# A nanobody against a MazF-family toxin

The starting design was a nanobody set against the MazF-family toxin of a *Secundilactobacillus malefermentans* toxin-antitoxin system. All structures, and all gains and losses in binding, were computed rather than measured. Residues are numbered sequentially along each chain, not by an antibody scheme.

Target sequence: MNEIVTVFIEYTEINGGKKRPALVYQRNEESLILLRITSHFENKSAKIKKQYYHIDKWEQANLAKESWIDVGSTETFPAHGLNLKVIGQLSLLDKVGLSKFIENFYHQ

Starting nanobody: QVQLQESGGGLVQAGGSLRLSCAASGSIDNRVVWTWYRQAPGKQREWVATMQEDGSVQYASSVEGRFTLSRDNAKNTVYLQMNSLKPEDTAVYYCNLLFRLEEYWGQGTQVTVSS

The two are predicted to dock like this:
């Protein structure tokens, strides 16, 4: 599986639990690196908001609501340790925007 | 730059225990994800255990109940306590650190479990 990242998924862990949306940021044969997605922006502190990337084309990506990607909250799961479904794809505009946002956030 | 140093591997008899350590050097903080992988001769590398940023841990079913992953944030170190070792646990164990969306790998440490 050599597909490169930036797809939106809905997943649960193999053990069950709550369905969650996430962006697959990177994968290798062993693991997926996920970034959390949230639609709850307004009530966050100003500091936390600085790590939230606003998805411009969220409707095109099949997200139900205006959403943000949390670039400061990562998780790693084994590639075969999730029950997942691809729900959409990050637009080209947002691929560029996210990349620039990550660079600015971590290399200020 | 971040560098990882693994230690604690060796030869042990079946039923025994080993504790692996992985220490990160360089400037990091506690917003990291730690993962152990292992690779036996002639097999693909497999995931063993991950400690997420919030401290929660997931284990492969083959090691759950026998292995325990813990961390010491003051030392930027994770430990893999391996109990009730079996010959099928024989592998090179690799430490992986995800920090600021970049992965870092150790060189691996050999664990050999004799019957």
């Amino acid at each position: 599986m050599n597909e490169i990242v930036t797809v939106f998924i809905e997943y649960t862990e193999i053990n069950g639990g709550k369905k969650r949306p996430a962006l697959v940021y990177q994968r290798n044969e062993e693991s997926l690196i996920l970034l959390r997605i949230t639609s709850h922006f307004e009530n966050k502190s100003a500091k936390i908001k600085k790590q939230y990337y606003h998805i411009d084309k969220w409707e095109q990506a099949n997200l139900a609501k205006e959403s943000w990607i949390d670039v400061g909250s990562t998780e790693t799961f084994p590639a075969h340790g999730l029950n997942l479904k691809v729900i959409g794809q990050l637009s080209l505009l947002d691929k560029v925007g996210l990349s620039k946002f990550i660079e600015n956030f971590y290399h200020q | 730059q971040v560098q990882l140093q693994e230690s604690g591997g060796g030869l042990v008899q079946a039923g025994g225990s080993l504790r692996l350590s992985c220490a990160a050097s360089g400037s990091i903080d506690n917003r990291v994800v730690w993962t152990w992988y292992r690779q036996a001769p002639g097999k693909q590398r497999e995931w063993v255990a991950t400690m997420q940023e919030d401290g929660s841990v997931q284990y492969a079913s083959s090691v759950e109940g026998r292995f325990t992953l813990s961390r010491d944030n003051a030392k930027n170190t994770v430990y893999l306590q391996m109990n009730s070792l079996k010959p099928e646990d024989t592998a090179v164990y690799y430490c992986n650190l995800l920090f600021r969306l970049e992965e870092y790998w150790g060189q691996g440490t050999q664990v050999t479990v004799s019957s």

The binder's CDR1 and CDR2 loops lay along the target's Gly72 to Thr76, a mostly strand segment. Its CDR3 reached the target's Tyr25 and Ile33, on strands, and Ile102 and Tyr106, in helix. From the framework, Tyr37 and Arg45 met the target's Glu30, and Trp47 rested on its Pro78. Each variant was made from the working design, the best so far, and compared with it.

## CDR1 and the CDR3 contacts

Here Val33Ile with Leu98Ala sharply lowered predicted binding, and the binder could not be placed reliably. Its Val33 in CDR1 had grazed the target's Thr74 and Thr76, while Leu98 in CDR3 had lain against the target's Ile33. Alanine may have left a gap there, although the swaps were not separated.

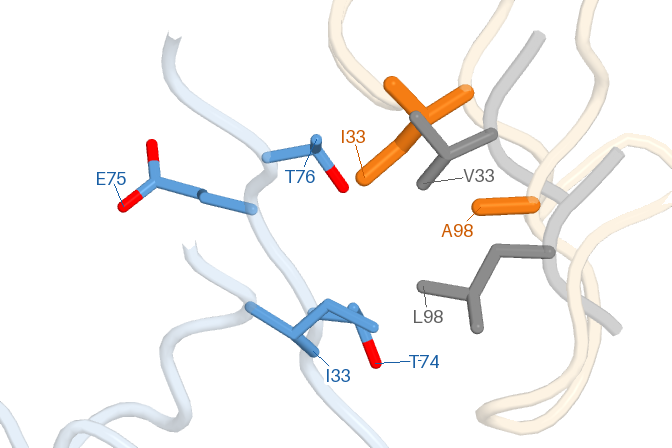
Val33Ile and Leu98Ala near target Ile33, Thr74 and Thr76, with old side chains gray, new ones orange and target residues blue. Only one of the repeated predictions is pictured each time, with dashes for its possible hydrogen bonds; only those that persist from model to model count as bonds in the text.

Arg31Phe with Arg100His likely disfavored complex formation strongly, leaving the pose uncertain. The binder's Arg31 had hydrogen-bonded to the backbone of target Gly72, and Arg100 to that of target Tyr106. Phenylalanine cannot donate such a bond, and histidine has less reach than arginine.

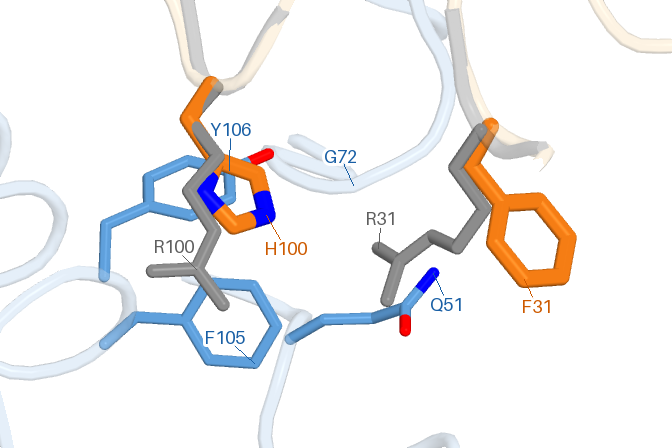
Arg31Phe and Arg100His, laid onto the earlier pose, near target Gly72 and Tyr106.

Leu98Pro with Leu101Phe yielded a binder predicted to grip far less firmly, with no dependable pose. The binder's Leu101 had nestled among the target's Tyr25, Thr74, Ile102 and Tyr106. A rigid ring might have crowded this largely hydrophobic site, or proline might have bent CDR3.

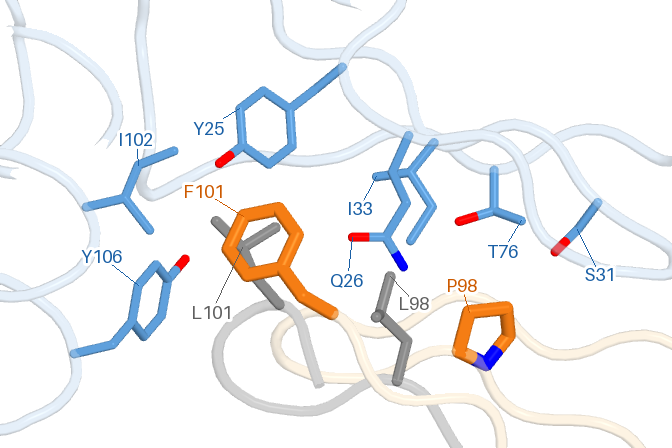
Leu98Pro and Leu101Phe near target Tyr25, Ile33, Ile102 and Tyr106.

The pair Arg100Pro and Leu101Phe fell far below the working design in the predictions, again without a settled pose. Proline removed the side chain that had bonded to and leaned on target Tyr106, and it restricts the backbone. Phenylalanine's share of the loss remained unknown.

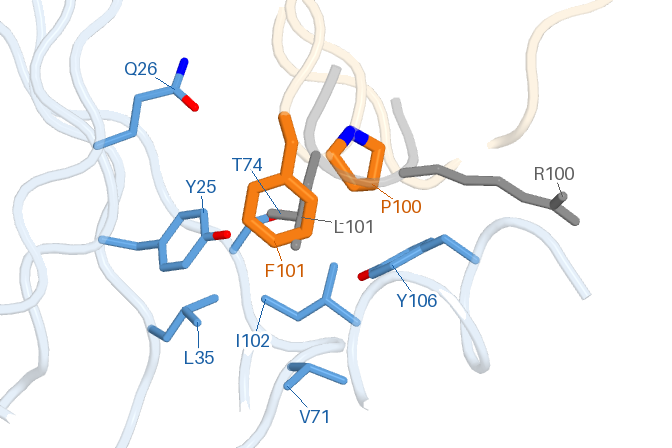
Arg100Pro and Leu101Phe near target Tyr25, Ile102 and Tyr106.

Here Arg31Gln alone lowered predicted binding, and the placement became doubtful. Glutamine can donate hydrogen bonds but is shorter and uncharged, so in this setting it may have replaced arginine poorly at target Gly72.

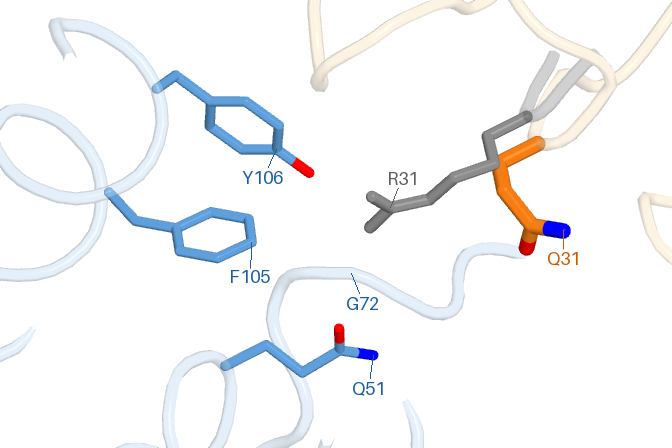
Arg31Gln near target Gln51, Gly72 and Phe105.

Leu98Pro with Leu101Gly likely disfavored the complex heavily, and no trustworthy pose emerged. Both leucines had covered hydrophobic target surface, around Ile33 and around Tyr25 and Ile102. The swaps presumably gave up that cover while altering the loop's flexibility.

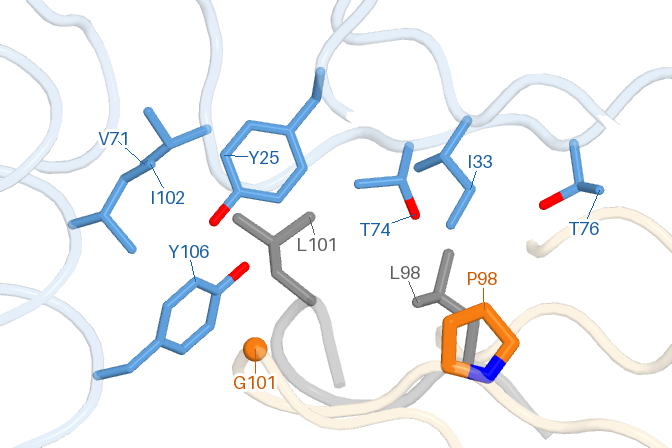
Leu98Pro and Leu101Gly, laid onto the earlier pose, near target Tyr25, Ile33 and Ile102.

Arg31Ile gave a binder expected to hold much less firmly, in an unresolved orientation. Isoleucine's side chain offers no hydrogen bond to the backbone of target Gly72. The loss exceeded glutamine's, suggesting that this position preferred a polar residue.

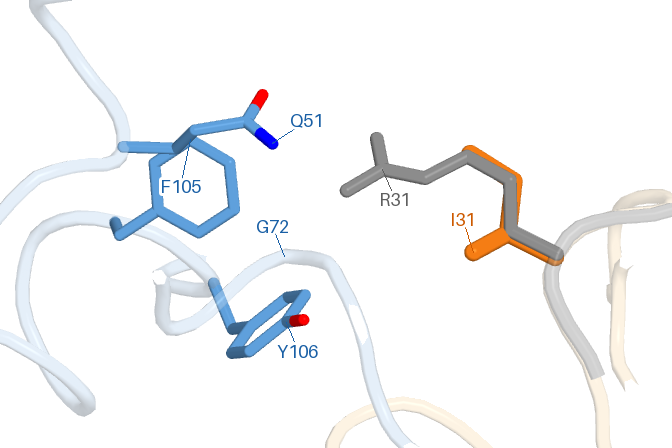
Arg31Ile near target Gln51, Gly72 and Phe105.

## The strand segment and the Gln26 side

Gln52Arg greatly underperformed the working design in the predictions and left no reliable pose. The binder's Gln52, in CDR2, had lain against target Glu75 and hydrogen-bonded to the backbone of target Thr76. A positive charge might seem suited to a nearby glutamate, but the amide's size and geometry apparently mattered more.

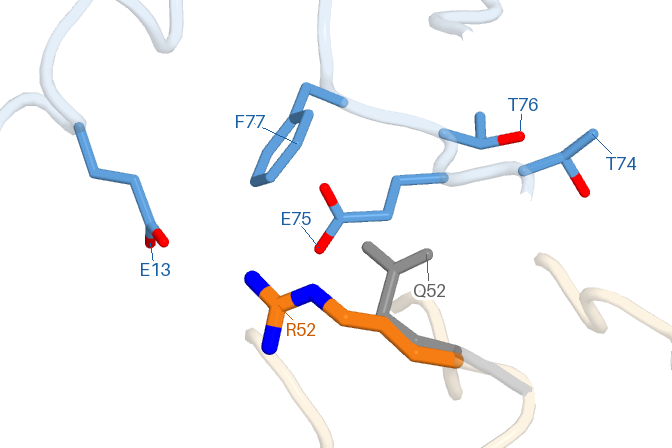
Gln52Arg, laid onto the earlier pose, near target Glu75 and Thr76.

Here Val33Ile with Glu103His raised predicted binding. The binder's new Ile33 lay against the target's Thr74, Glu75 and Thr76. In CDR3, His103 kept glutamate's contact with target Ile33 and added hydrogen bonds to target Asn2 and Gln26, plausibly because histidine can donate as well as accept them. The binder's Leu101 backbone also bonded to Gln26, while its Glu53 lost a bond to target Thr74. Neither swap could be credited alone, and both entered the working design.

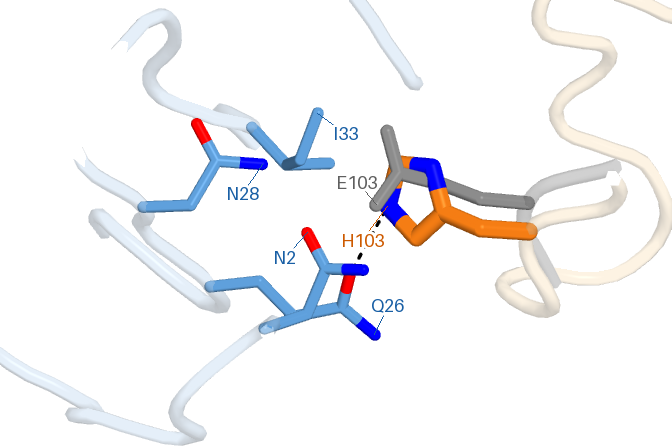
Glu103His near target Asn2, Gln26 and Ile33.

Arg100Leu with Leu101Arg likely disfavored association severely, and the pose was uncertain. Exchanging these neighbors removed the hydrogen-bond donor facing the backbone of target Tyr106 and put a charge where leucine had met target Tyr25 and Ile102. Either mismatch could have been costly.

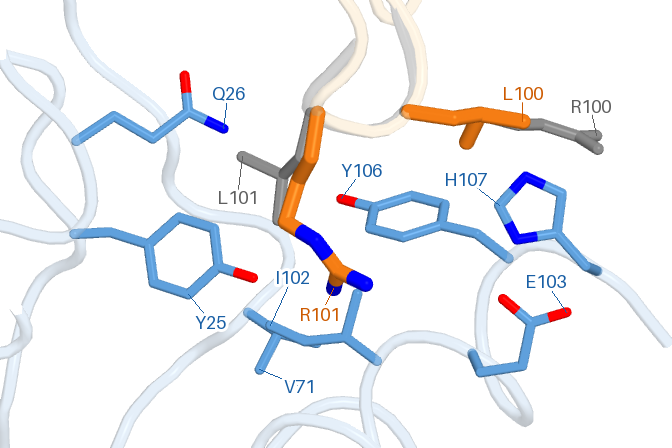
Arg100Leu and Leu101Arg, laid onto the earlier pose, near target Tyr25, Ile102 and Tyr106.

Arg31Gln with Glu53Gln produced a binder predicted to grip more firmly, and it became the working design. Gln31 only brushed target Gly72, where arginine had made a hydrogen bond, and Gln53 in CDR2 lightly touched target Gly72 to Thr74. The binder's Tyr37 and His103 lost their bonds to target Ser31 and Asn2, respectively, so the contacts did not explain the gain. Arg31Gln had hurt the starting design, so its effect seemed to depend on context, perhaps on removing both opposite charges together.

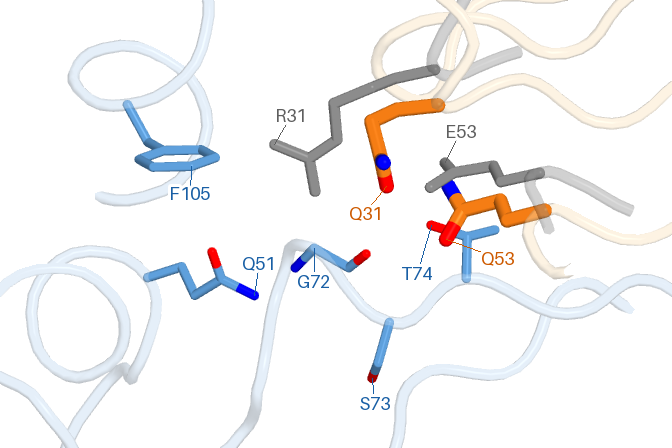
Arg31Gln and Glu53Gln near target Gly72, Ser73 and Thr74.

## The CDR3 leucines

Leu98Tyr ranked far beneath the working design in predicted binding. Tyrosine kept the contact with target Ile33, reached target Thr74 and hydrogen-bonded to target Gln26, but the binder's His103 lost its own bond to Gln26. The larger ring may have disturbed an arrangement that leucine fitted well, despite touching more of the target.

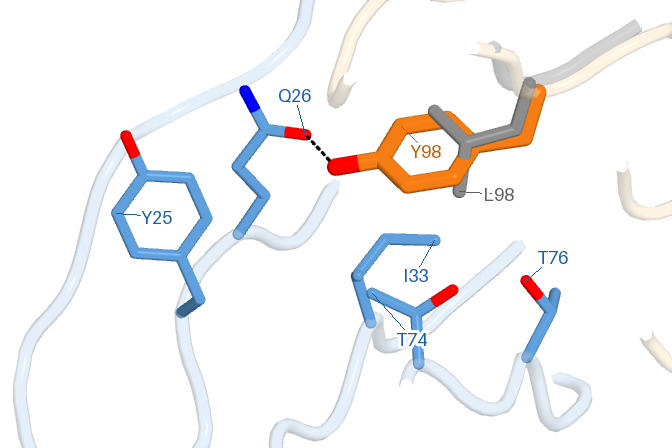
Leu98Tyr near target Gln26, Ile33 and Thr74.

Here Leu101Arg alone cut predicted binding steeply, and the binder adopted a different pose. Arginine left the site formed by target Tyr25, Ile102 and Tyr106. It made a salt bridge with target Glu75 and a bond to the backbone of target Thr74, but came close to the like charge of target Arg36. These polar contacts apparently could not replace a sheltered leucine.

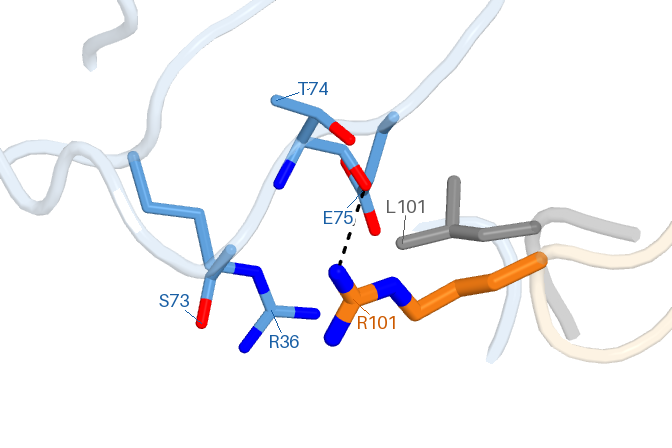
Leu101Arg near target Arg36, Thr74 and Glu75, with the old binder laid onto the new pose.

## Positions facing Thr74 to Phe77

Ile33Phe with Arg100Leu likely disfavored the complex strongly, and no credible placement was found. The binder's Ile33 had already been touching target Thr74 to Thr76, perhaps leaving little room for a ring. Leucine also forfeited the hydrogen bond to target Tyr106, so the cause remained ambiguous.

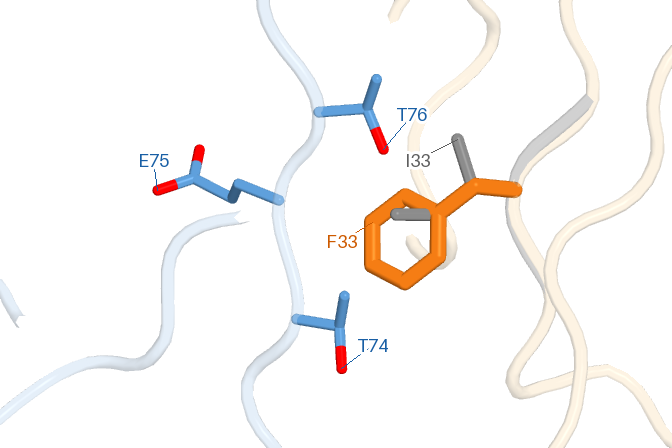
Ile33Phe, laid onto the earlier pose, near target Thr74, Glu75 and Thr76.

Gln58Arg with His103Glu yielded a binder expected to grip far more weakly, in a shifted pose. In CDR2, Gln58 had bonded to target Glu13 and touched target Phe77, whereas arginine found no lasting partner. Glu103 still met target Ile33 but lacked the bond to target Gln26. The binder's Tyr37 and Arg45 also lost target Glu30, salt bridge included, so the damage spread beyond the swaps.

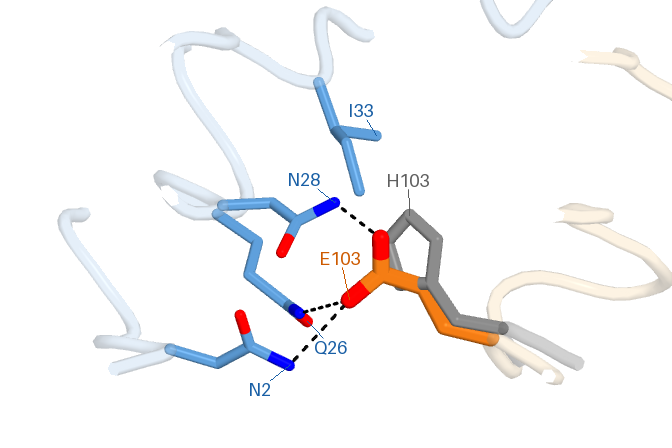
His103Glu near target Asn2, Gln26 and Ile33.

Ile33Leu with Gln52Tyr trailed the working design in the predictions, and the binder sat differently. Both positions left the Thr74 to Thr76 segment of the target. Leu33 met target Val86 and Gly88, while Tyr52 bonded to the backbone of target Gln60 and touched target Asn62. Losing glutamine's bond to Thr76 may have released the original pose, although the leucine could have contributed.

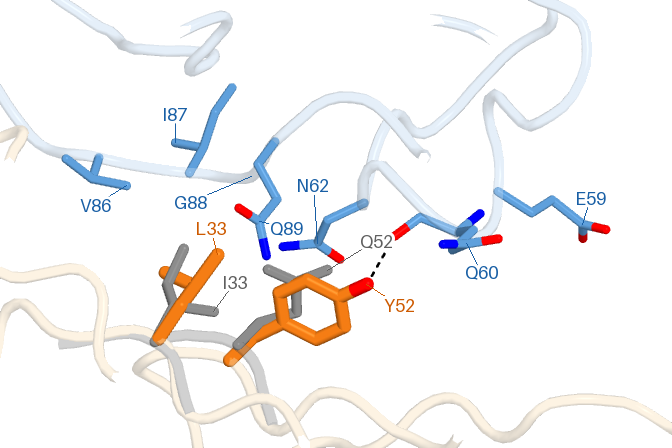
Ile33Leu and Gln52Tyr near target Gln60, Asn62, Val86 and Gly88, with the old binder laid onto the new pose.

Here Ile33Gly raised predicted binding and was carried forward. Glycine gave up isoleucine's contacts with target Thr74 to Thr76, while the binder's Gln53 gained a hydrogen bond to the backbone of target Gly72. Removing the side chain may have let the neighboring loop settle against the target. Contact from binder position 33 was thus dispensable in this setting.

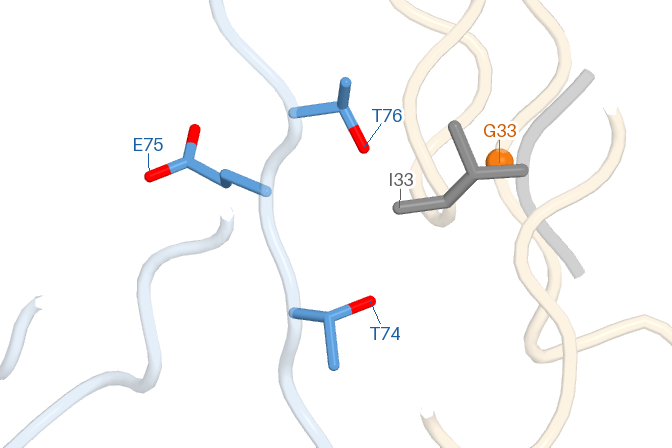
Ile33Gly near target Thr74, Glu75 and Thr76.

## The interface as a whole

The best design overall differed from the start by Arg31Gln, Val33Gly, Glu53Gln and Glu103His. It was predicted to bind far better, through a confidently modelled interface.

Final nanobody: QVQLQESGGGLVQAGGSLRLSCAASGSIDNQVGWTWYRQAPGKQREWVATMQQDGSVQYASSVEGRFTLSRDNAKNTVYLQMNSLKPEDTAVYYCNLLFRLEHYWGQGTQVTVSS

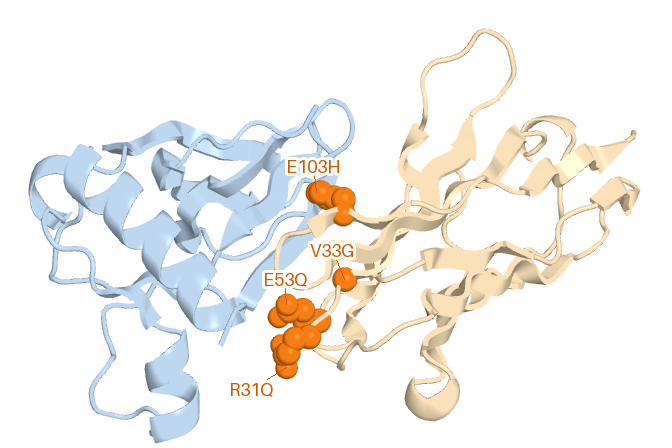
The final complex, with the target pale blue, the binder pale orange and side chains that differ from the start as orange spheres.

On the target's hydrophobic surface, the predictions favored the binder's Leu98 against target Ile33 and its Leu101 among target Tyr25, Ile102 and Tyr106. Beside them, Arg100 bonded to the backbone of target Tyr106 and His103 to target Gln26, although neither was varied alone.

Along the strand segment, they favored neutral hydrogen-bonding side chains: the binder's Gln52 for the backbone of target Thr76, Gln53 for target Gly72 and Thr74, and Gln58 for nearby target Glu13. Glycine did best at binder position 33, and Gln31 was favored only in a design that also carried Gln53. The untested framework contacts completed the interface, with Tyr37, Arg45 and Trp105 around target Glu30 and Trp47 on target Pro78.

The predictions argued against tyrosine at binder position 98, arginine at 52 or 101, and isoleucine at 31. Variants with proline in CDR3 also fared badly, though always alongside another swap. A new hydrogen bond or salt bridge was not favored when it cost the leucines their fit.